The target is a bacterial MarR family transcriptional regulator.

Target sequence: MDLADRARGFLILHESADFCDDCLGKALGITAEQARTIVEGLAKSPAILRDRWTCKSCRQHTMVTRAVPNATFALGRRSRNRLGRTA

Starting binder: STHMEIDGWNVTIEVEDIIENGIPMVVVEATMYDPKTEDELYMTVKMNKKYYSMELVIRLVRKTINQ

This is the structural model for those sequences.
Amino acid sequence: MDLADRARGFLILHESADFCDDCLGKALGITAEQARTIVEGLAKSPAILRDRWTCKSCRQHTMVTRAVPNATFALGRRSRNRLGRTA
Amino acid sequence: STHMEIDGWNVTIEVEDIIENGIPMVVVEATMYDPKTEDELYMTVKMNKKYYSMELVIRLVRKTINQ
């Protein structure tokens, strides 16, 4: 299981909690920098939220990451140039 | 429904409580409209009610608008 899968699993296990990179790194046995790189990739998914909030563990107001639990997402987009697009 | 402005977008949020397989769930529907570009986004999220808060919804809307 790679580090991204372990990080995702940890965040899913702790569904209601936001973790900063340092606290997530400590939980996974990796550096904060490694954790940051991983969660920046995970946050491209709508099921992962990364923003400035309060870390559950250390209580610092900083960049944190959490799972959006039990999420079934339907995302739609309409832009000003979308209707003009043809095959 | 709740109406607000988030990062210059007009946002309407509707929240519905449901029971799914005996589990209290919330269905959140958000419509986001940027009057400057006339872009429109929408988001539907179903989650366990124990994790629901309007603050989480606003954070998700902000992510969607700014990605």

All structures and binding outcomes here are predictions drawn from a modeled interface, not measurements.

## Variant 1

We begin with Y42H+E55F+Q67Y. On the binder, Y42 pairs its backbone with target G76 and rests against it, E55 hydrogen-bonds to target W53, and Q67 has no consistent partner. Computed binding is essentially unchanged, so the starting design remains the baseline. H42 keeps the pairing, F55 lies against W53, and Y67 grazes target K44, while binder K46 loses its backbone bond to target T72. Small gains and losses may cancel.

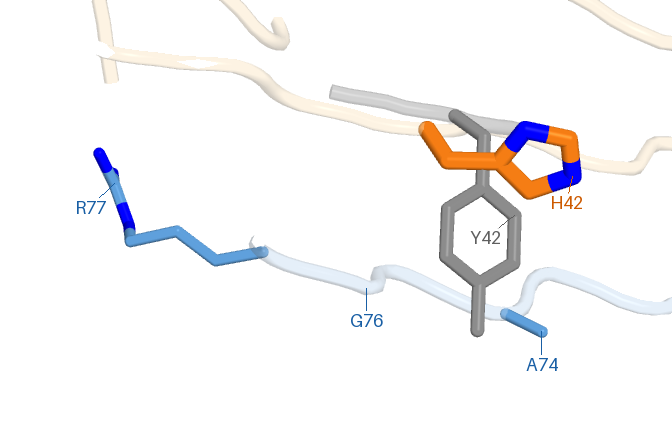
Y42H beside target A74, G76 and R77, with the old side chain gray, the new one orange and target residues blue. Only one of the repeated predictions is pictured each time, with dashes for its possible hydrogen bonds; a bond that most other predictions lack is treated as absent in the text.

## Variant 2

K63Y replaces a helix lysine that leans on target L49 and hydrogen-bonds to the target backbone at A43, S45 and I48. The result is a predicted loss. Tyrosine keeps only the L49 contact, and binder M43 comes off target L75. Probably a single hydroxyl cannot replace an ammonium group that donates to several carbonyls at once.

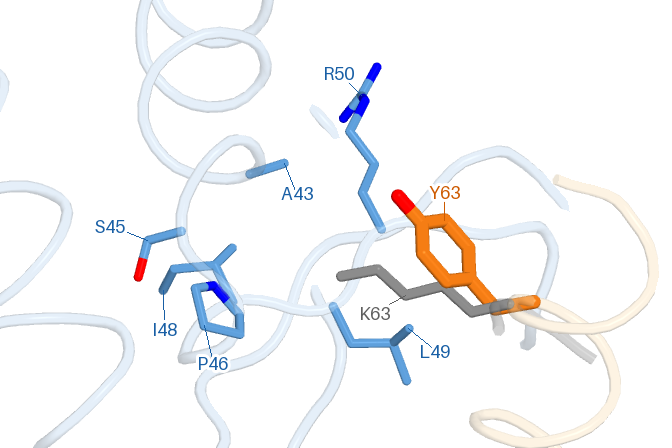
K63Y among target A43, S45, P46, I48 and L49.

## Variant 3

E40K reverses the charge of a strand residue whose backbone pairs with target R78. Predicted affinity stays about level, and the edit is not kept. The pairing survives, as one might expect of a main-chain interaction. Elsewhere, binder M47 meets target A71, and binder E55 loses its bond to target W53.

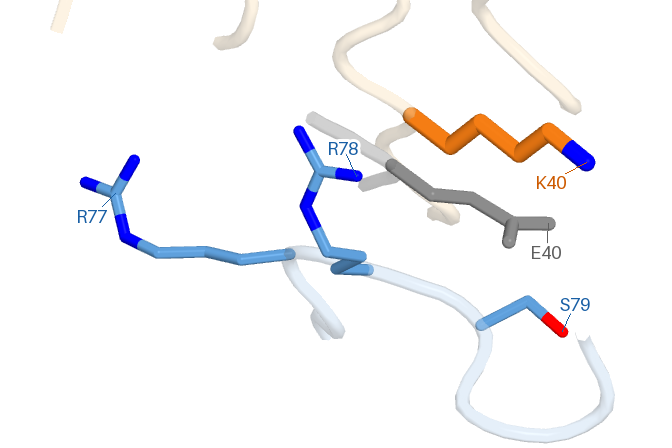
E40K alongside target R77, R78 and S79.

## Variant 4

E40D+L56E+L60I shortens the same strand residue and changes two helix leucines: L56, against target R66, and L60, against target L49 and V68. Computed binding goes down sharply. The binder cannot be placed reliably, so there are no new contacts to read. I suspect the cost of burying a carboxylate at 56, though the edits are not separated.

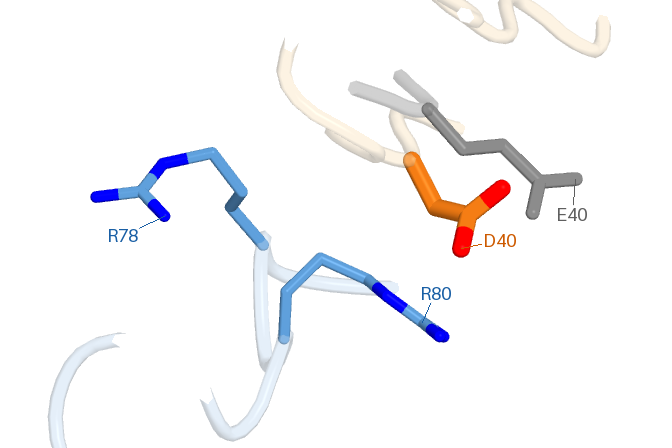
E40D with target R78 and R80.

## Variant 5

Y51N shrinks a loop tyrosine that hydrogen-bonds to target E15 and lies against both E15 and target P69. This variant is expected to be a stronger binder and becomes the baseline. Asparagine still touches both residues but now hydrogen-bonds to target S16. A compact amide seems to fit this polar loop better than a ring.

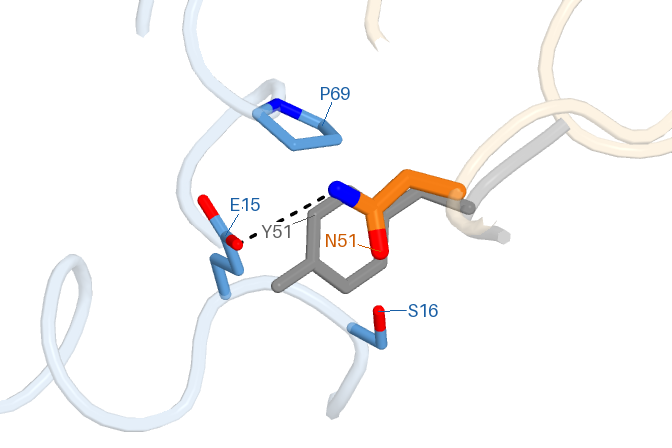
Y51N next to target E15, S16 and P69.

## Variant 6

Next is E40V+L56D. In the new baseline, binder E40 adds packing and a salt bridge to its backbone pairing with target R78, and L56 still lies against target R66. Predicted affinity decreases steeply, with no dependable binding geometry. Valine cannot form that salt bridge. And as in variant 4, an acid replaces L56, suggesting that R66 offers this position a packing surface more than a charge partner.

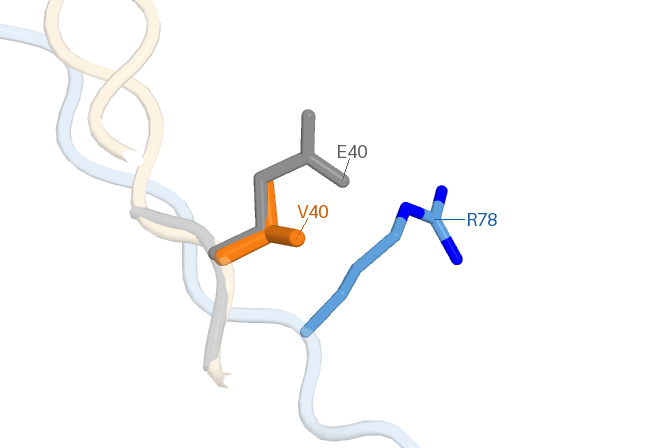
E40V beside target R78.

## Variant 7

T44Y+R59F introduces two aromatics. Binder T44 pairs with the backbone of target A74, while R59, on the helix, forms salt bridges with target D18 and D51 and lies against target L49 and W53, close to the target's positive R66. The predicted loss is large, and the complex is poorly defined. Removing the salt bridges is the likeliest cause, although Y44 could contribute.

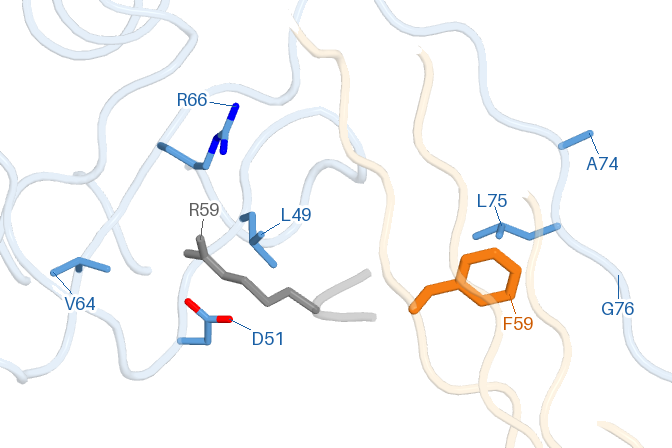
R59F, with the variant overlaid on the earlier design's pose, near target L49, D51, V64 and R66.

## Variant 8

T31W+D34N+N51F combines two strand positions lacking regular target contact with the loop asparagine that touches target E15, S16 and P69. Computed binding goes down. W31 and N34 remain uninvolved, F51 touches only E15, and binder D39 loses a salt bridge to target R77. Phenylalanine's inability to hydrogen-bond to S16 may explain part of the drop.

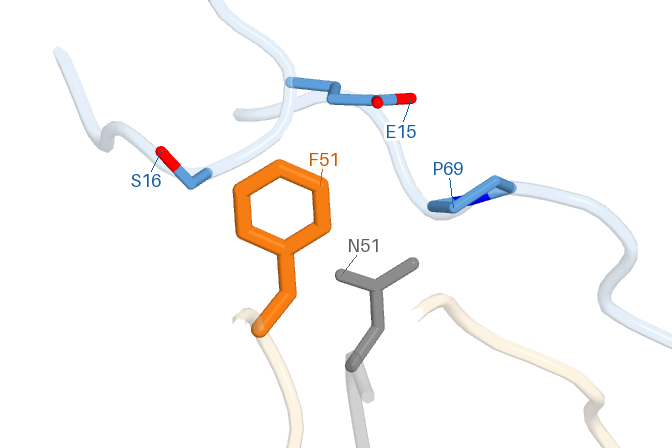
N51F facing target E15, S16 and P69.

## Variant 9

T44L changes only the strand threonine paired with target A74. Predicted affinity hardly moves, and the baseline keeps T44. Leucine makes the same backbone bond, so its extra hydrophobic surface apparently finds little to do.

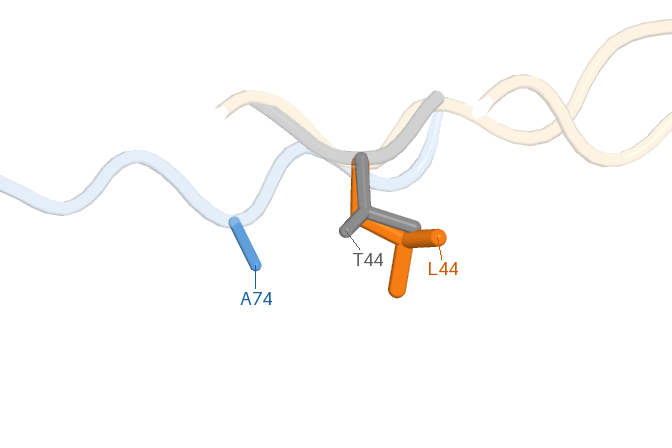
T44L opposite target A74.

## Variant 10

T44K+T64Q revisits that position and lengthens a helix threonine that only brushes target L75. Here we get a predicted gain, and both edits join the baseline. K44 keeps the bond to target A74, Q64 settles against L75, and binder M47 contacts target A71. Glutamine's longer reach is a plausible explanation, but neither edit is tested alone.

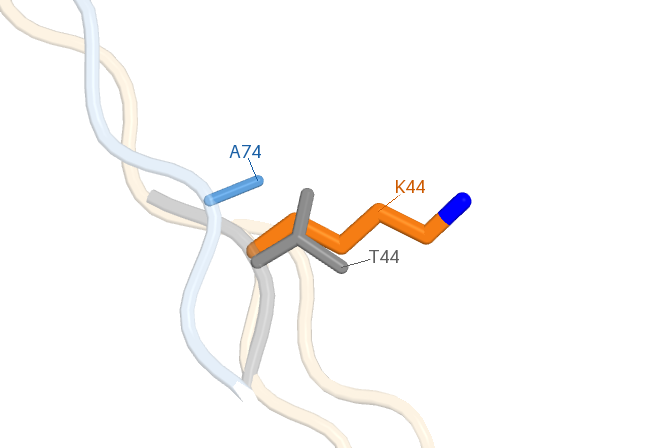
T44K opposite target A74.

## Variant 11

Y42P+M47L+R59I alters the tyrosine paired with target G76, the methionine on target A71, and the arginine bridging target D18 and D51. The variant is expected to be a much weaker binder, and its placement is uncertain. There are two good suspects: proline lacks the amide hydrogen used in strand pairing, and isoleucine offers the aspartates no charge.

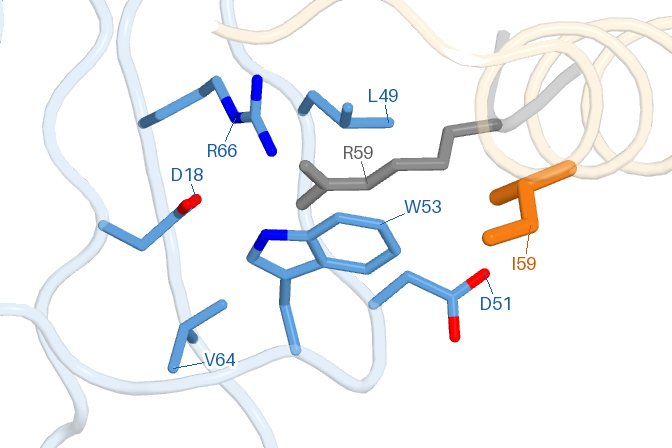
R59I amid target D18, L49, D51, W53 and R66.

## Variant 12

R59Y changes that bridging arginine by itself. Predicted affinity decreases greatly, and no convincing arrangement of the complex emerges. This one replacement is therefore enough to undo the modeled interface, presumably because a neutral phenol cannot satisfy two carboxylates as a guanidinium can.

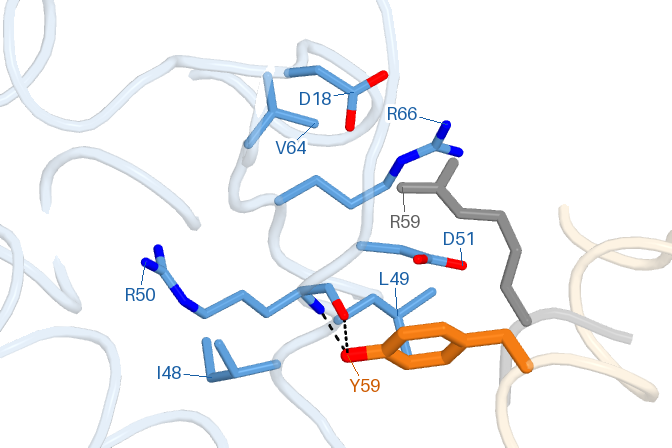
R59Y near target D18, L49, D51 and R66.

## Variant 13

E38G+E40D trims two strand glutamates: E38 just reaches target R80, and E40 holds target R78 through backbone and side chain. Computed binding is about the same, so the baseline stands. G38 skims both arginines, while D40 keeps the backbone pairing and moves its salt bridge to R80. This basic stretch seems to give an acid alternative partners.

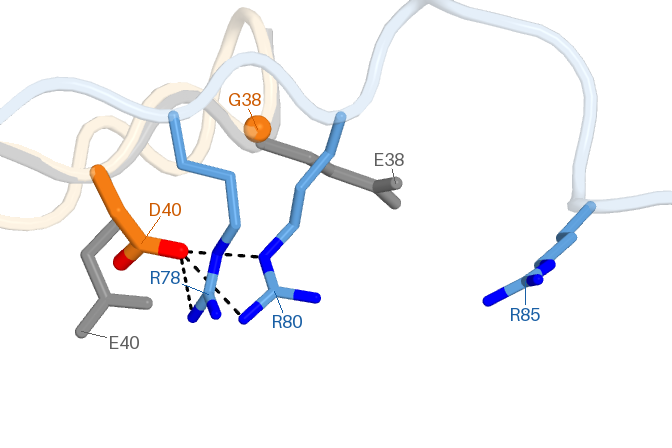
E38G+E40D with target R78, R80 and R85.

## Variant 14

In E38A+N51G+R59M, the first two positions make only glancing contacts in the baseline, E38 with target R80 and N51 with target E15, S16 and P69, whereas R59 bridges target D18 and D51. A large predicted loss follows. A38 disengages, G51 remains marginal, and M59 keeps only target L49. Binder L60 also reaches L49 and binder R62 picks up D51, but binder K50 loses its salt bridge to E15. The new contacts apparently cannot compensate for the missing ones.

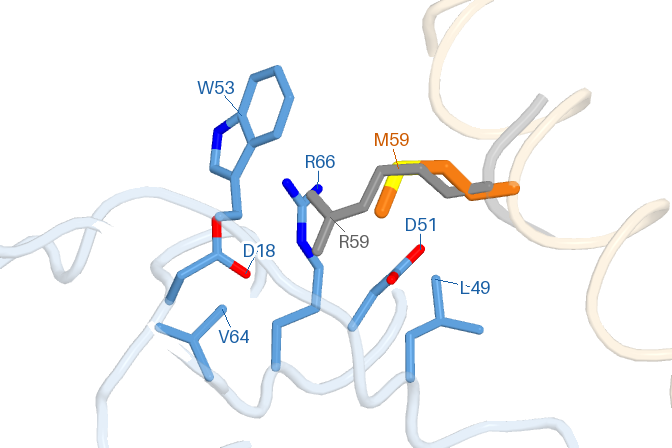
R59M among target D18, L49, D51, W53 and R66.

## Variant 15

L56F+R59K enlarges the leucine resting on target R66 and V68 and swaps the bridging arginine for another cation. Computed binding goes far down, leaving no trustworthy model of the contacts. The ring may crowd its site, lysine may fail to span the target aspartates, or both.

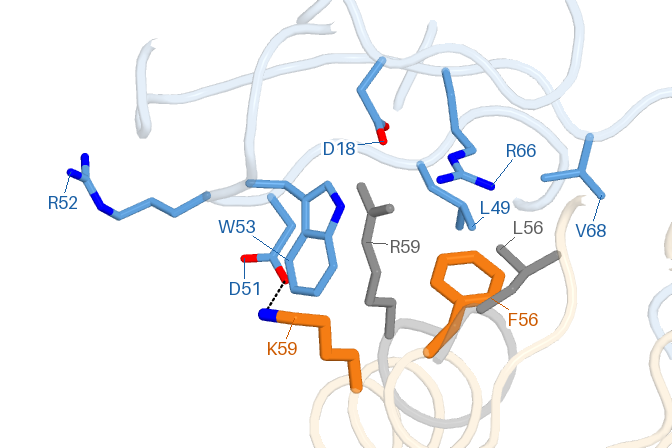
L56F+R59K near target D18, D51, W53, R66 and V68.

## Variant 16

W9Y+L41I+N48F edits three strand positions. Binder W9 has no lasting target contact, L41 lies against target R77, and N48 grazes target N70. Predicted affinity increases, and all three edits enter the baseline. Y9 hydrogen-bonds to R77, I41 stays against it, and F48 rests on N70. Binder Q64 and I65 add backbone hydrogen bonds to R77, while binder M47 leaves target A71. Fuller engagement of R77 probably helps, though no single edit can take the credit.

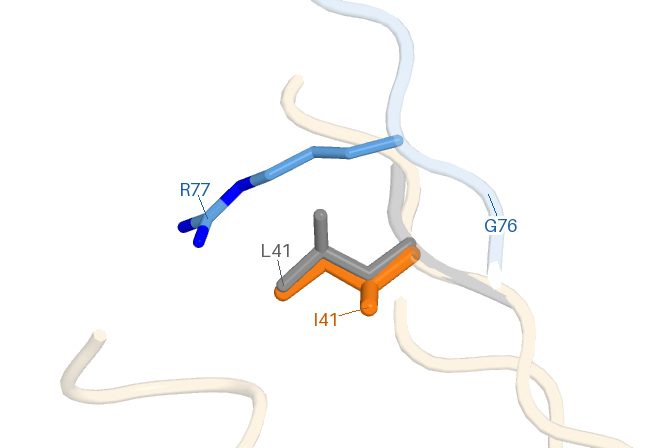
L41I beside target G76 and R77.

## Variant 17

K44S+F48I+R59K changes the lysine paired with target A74, the ring on target N70, and the arginine bridging target D18 and D51. This is expected to be a far weaker binder. S44 and I48 keep their partners, but K59 bridges only D51, loses its packing and remains near the like charge of target R66. Binder K50, N51 and L56 also lose interactions with target E15, S16 and R66, respectively. Positive charge alone seems insufficient at 59, though the other edits may contribute.

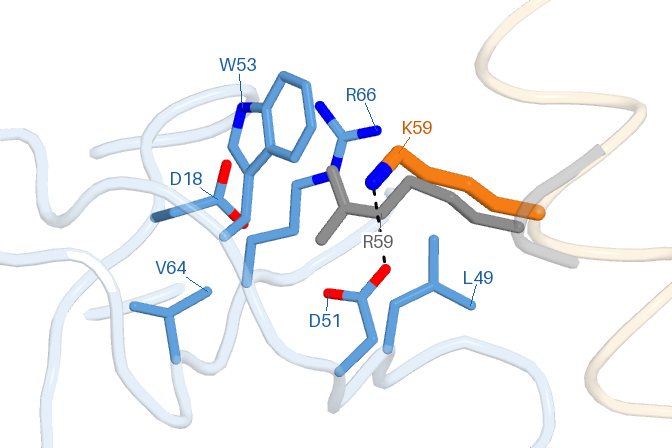
R59K with target D18, L49, D51, W53 and R66.

## Variant 18

Now take E38D+Y42W+K50H. In this baseline, binder E38 grips target R80 by backbone pairing, packing and a salt bridge; Y42 pairs with target G76; and K50 forms a salt bridge with target E15. Computed binding goes down heavily. W42 keeps its pairing and lies against G76, but D38 and H50 both disengage. Binder N51 releases target S16 and binder K63 releases target A43 and P46, although binder L60 gains target L49. The lost salt bridges, or a shift caused by the bulky indole, could be responsible.

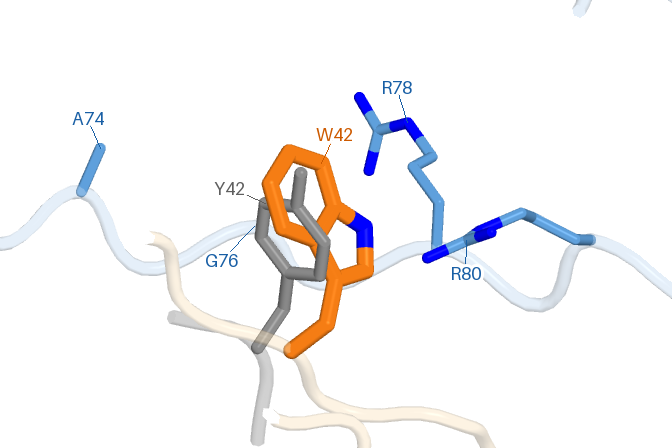
Y42W, with the old binder overlaid on the new pose, near target A74, G76, R78 and R80.

## What the target wants

The best design is variant 16, which carries W9Y+L41I+T44K+N48F+Y51N+T64Q and is predicted to bind far more strongly than the start.

Final binder: STHMEIDGYNVTIEVEDIIENGIPMVVVEATMYDPKTEDEIYMKVKMFKKNYSMELVIRLVRKQINQ

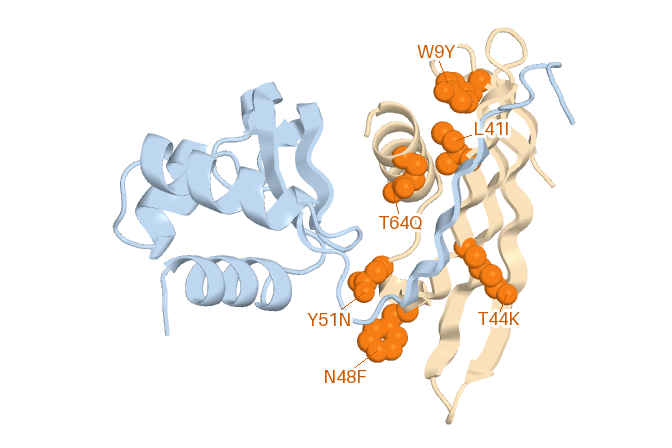
The whole final complex, with the target pale blue, the binder pale orange and side chains that differ from the start as orange spheres.

The predictions favor a binder strand, residues 38 to 46, paired backbone to backbone with the target from R80 to T72. Positions 40 and 44 accept varied side chains, while proline or tryptophan at 42 appears only in much poorer combinations. Between the paired residues, hydrophobic side chains at binder 41, 43 and 45 cover target R77, L75 and F73.

On the binder helix, the clearest preferences are arginine at 59, for target D18 and D51, and lysine at 63, for the target backbone at A43, S45 and I48. Every variant replacing R59, even with lysine, gives a large predicted loss. Leucine is the safest choice at 56, where acids and phenylalanine fare badly, though always alongside other edits.

Around this core, the models favor asparagine over an aromatic at binder 51. With less certain individual credit, they also favor binder Q64 against target L75, Y9 bonding to target R77, and F48 against target N70. The salt bridges from binder E38 and K50 to target R80 and E15 look worth preserving too.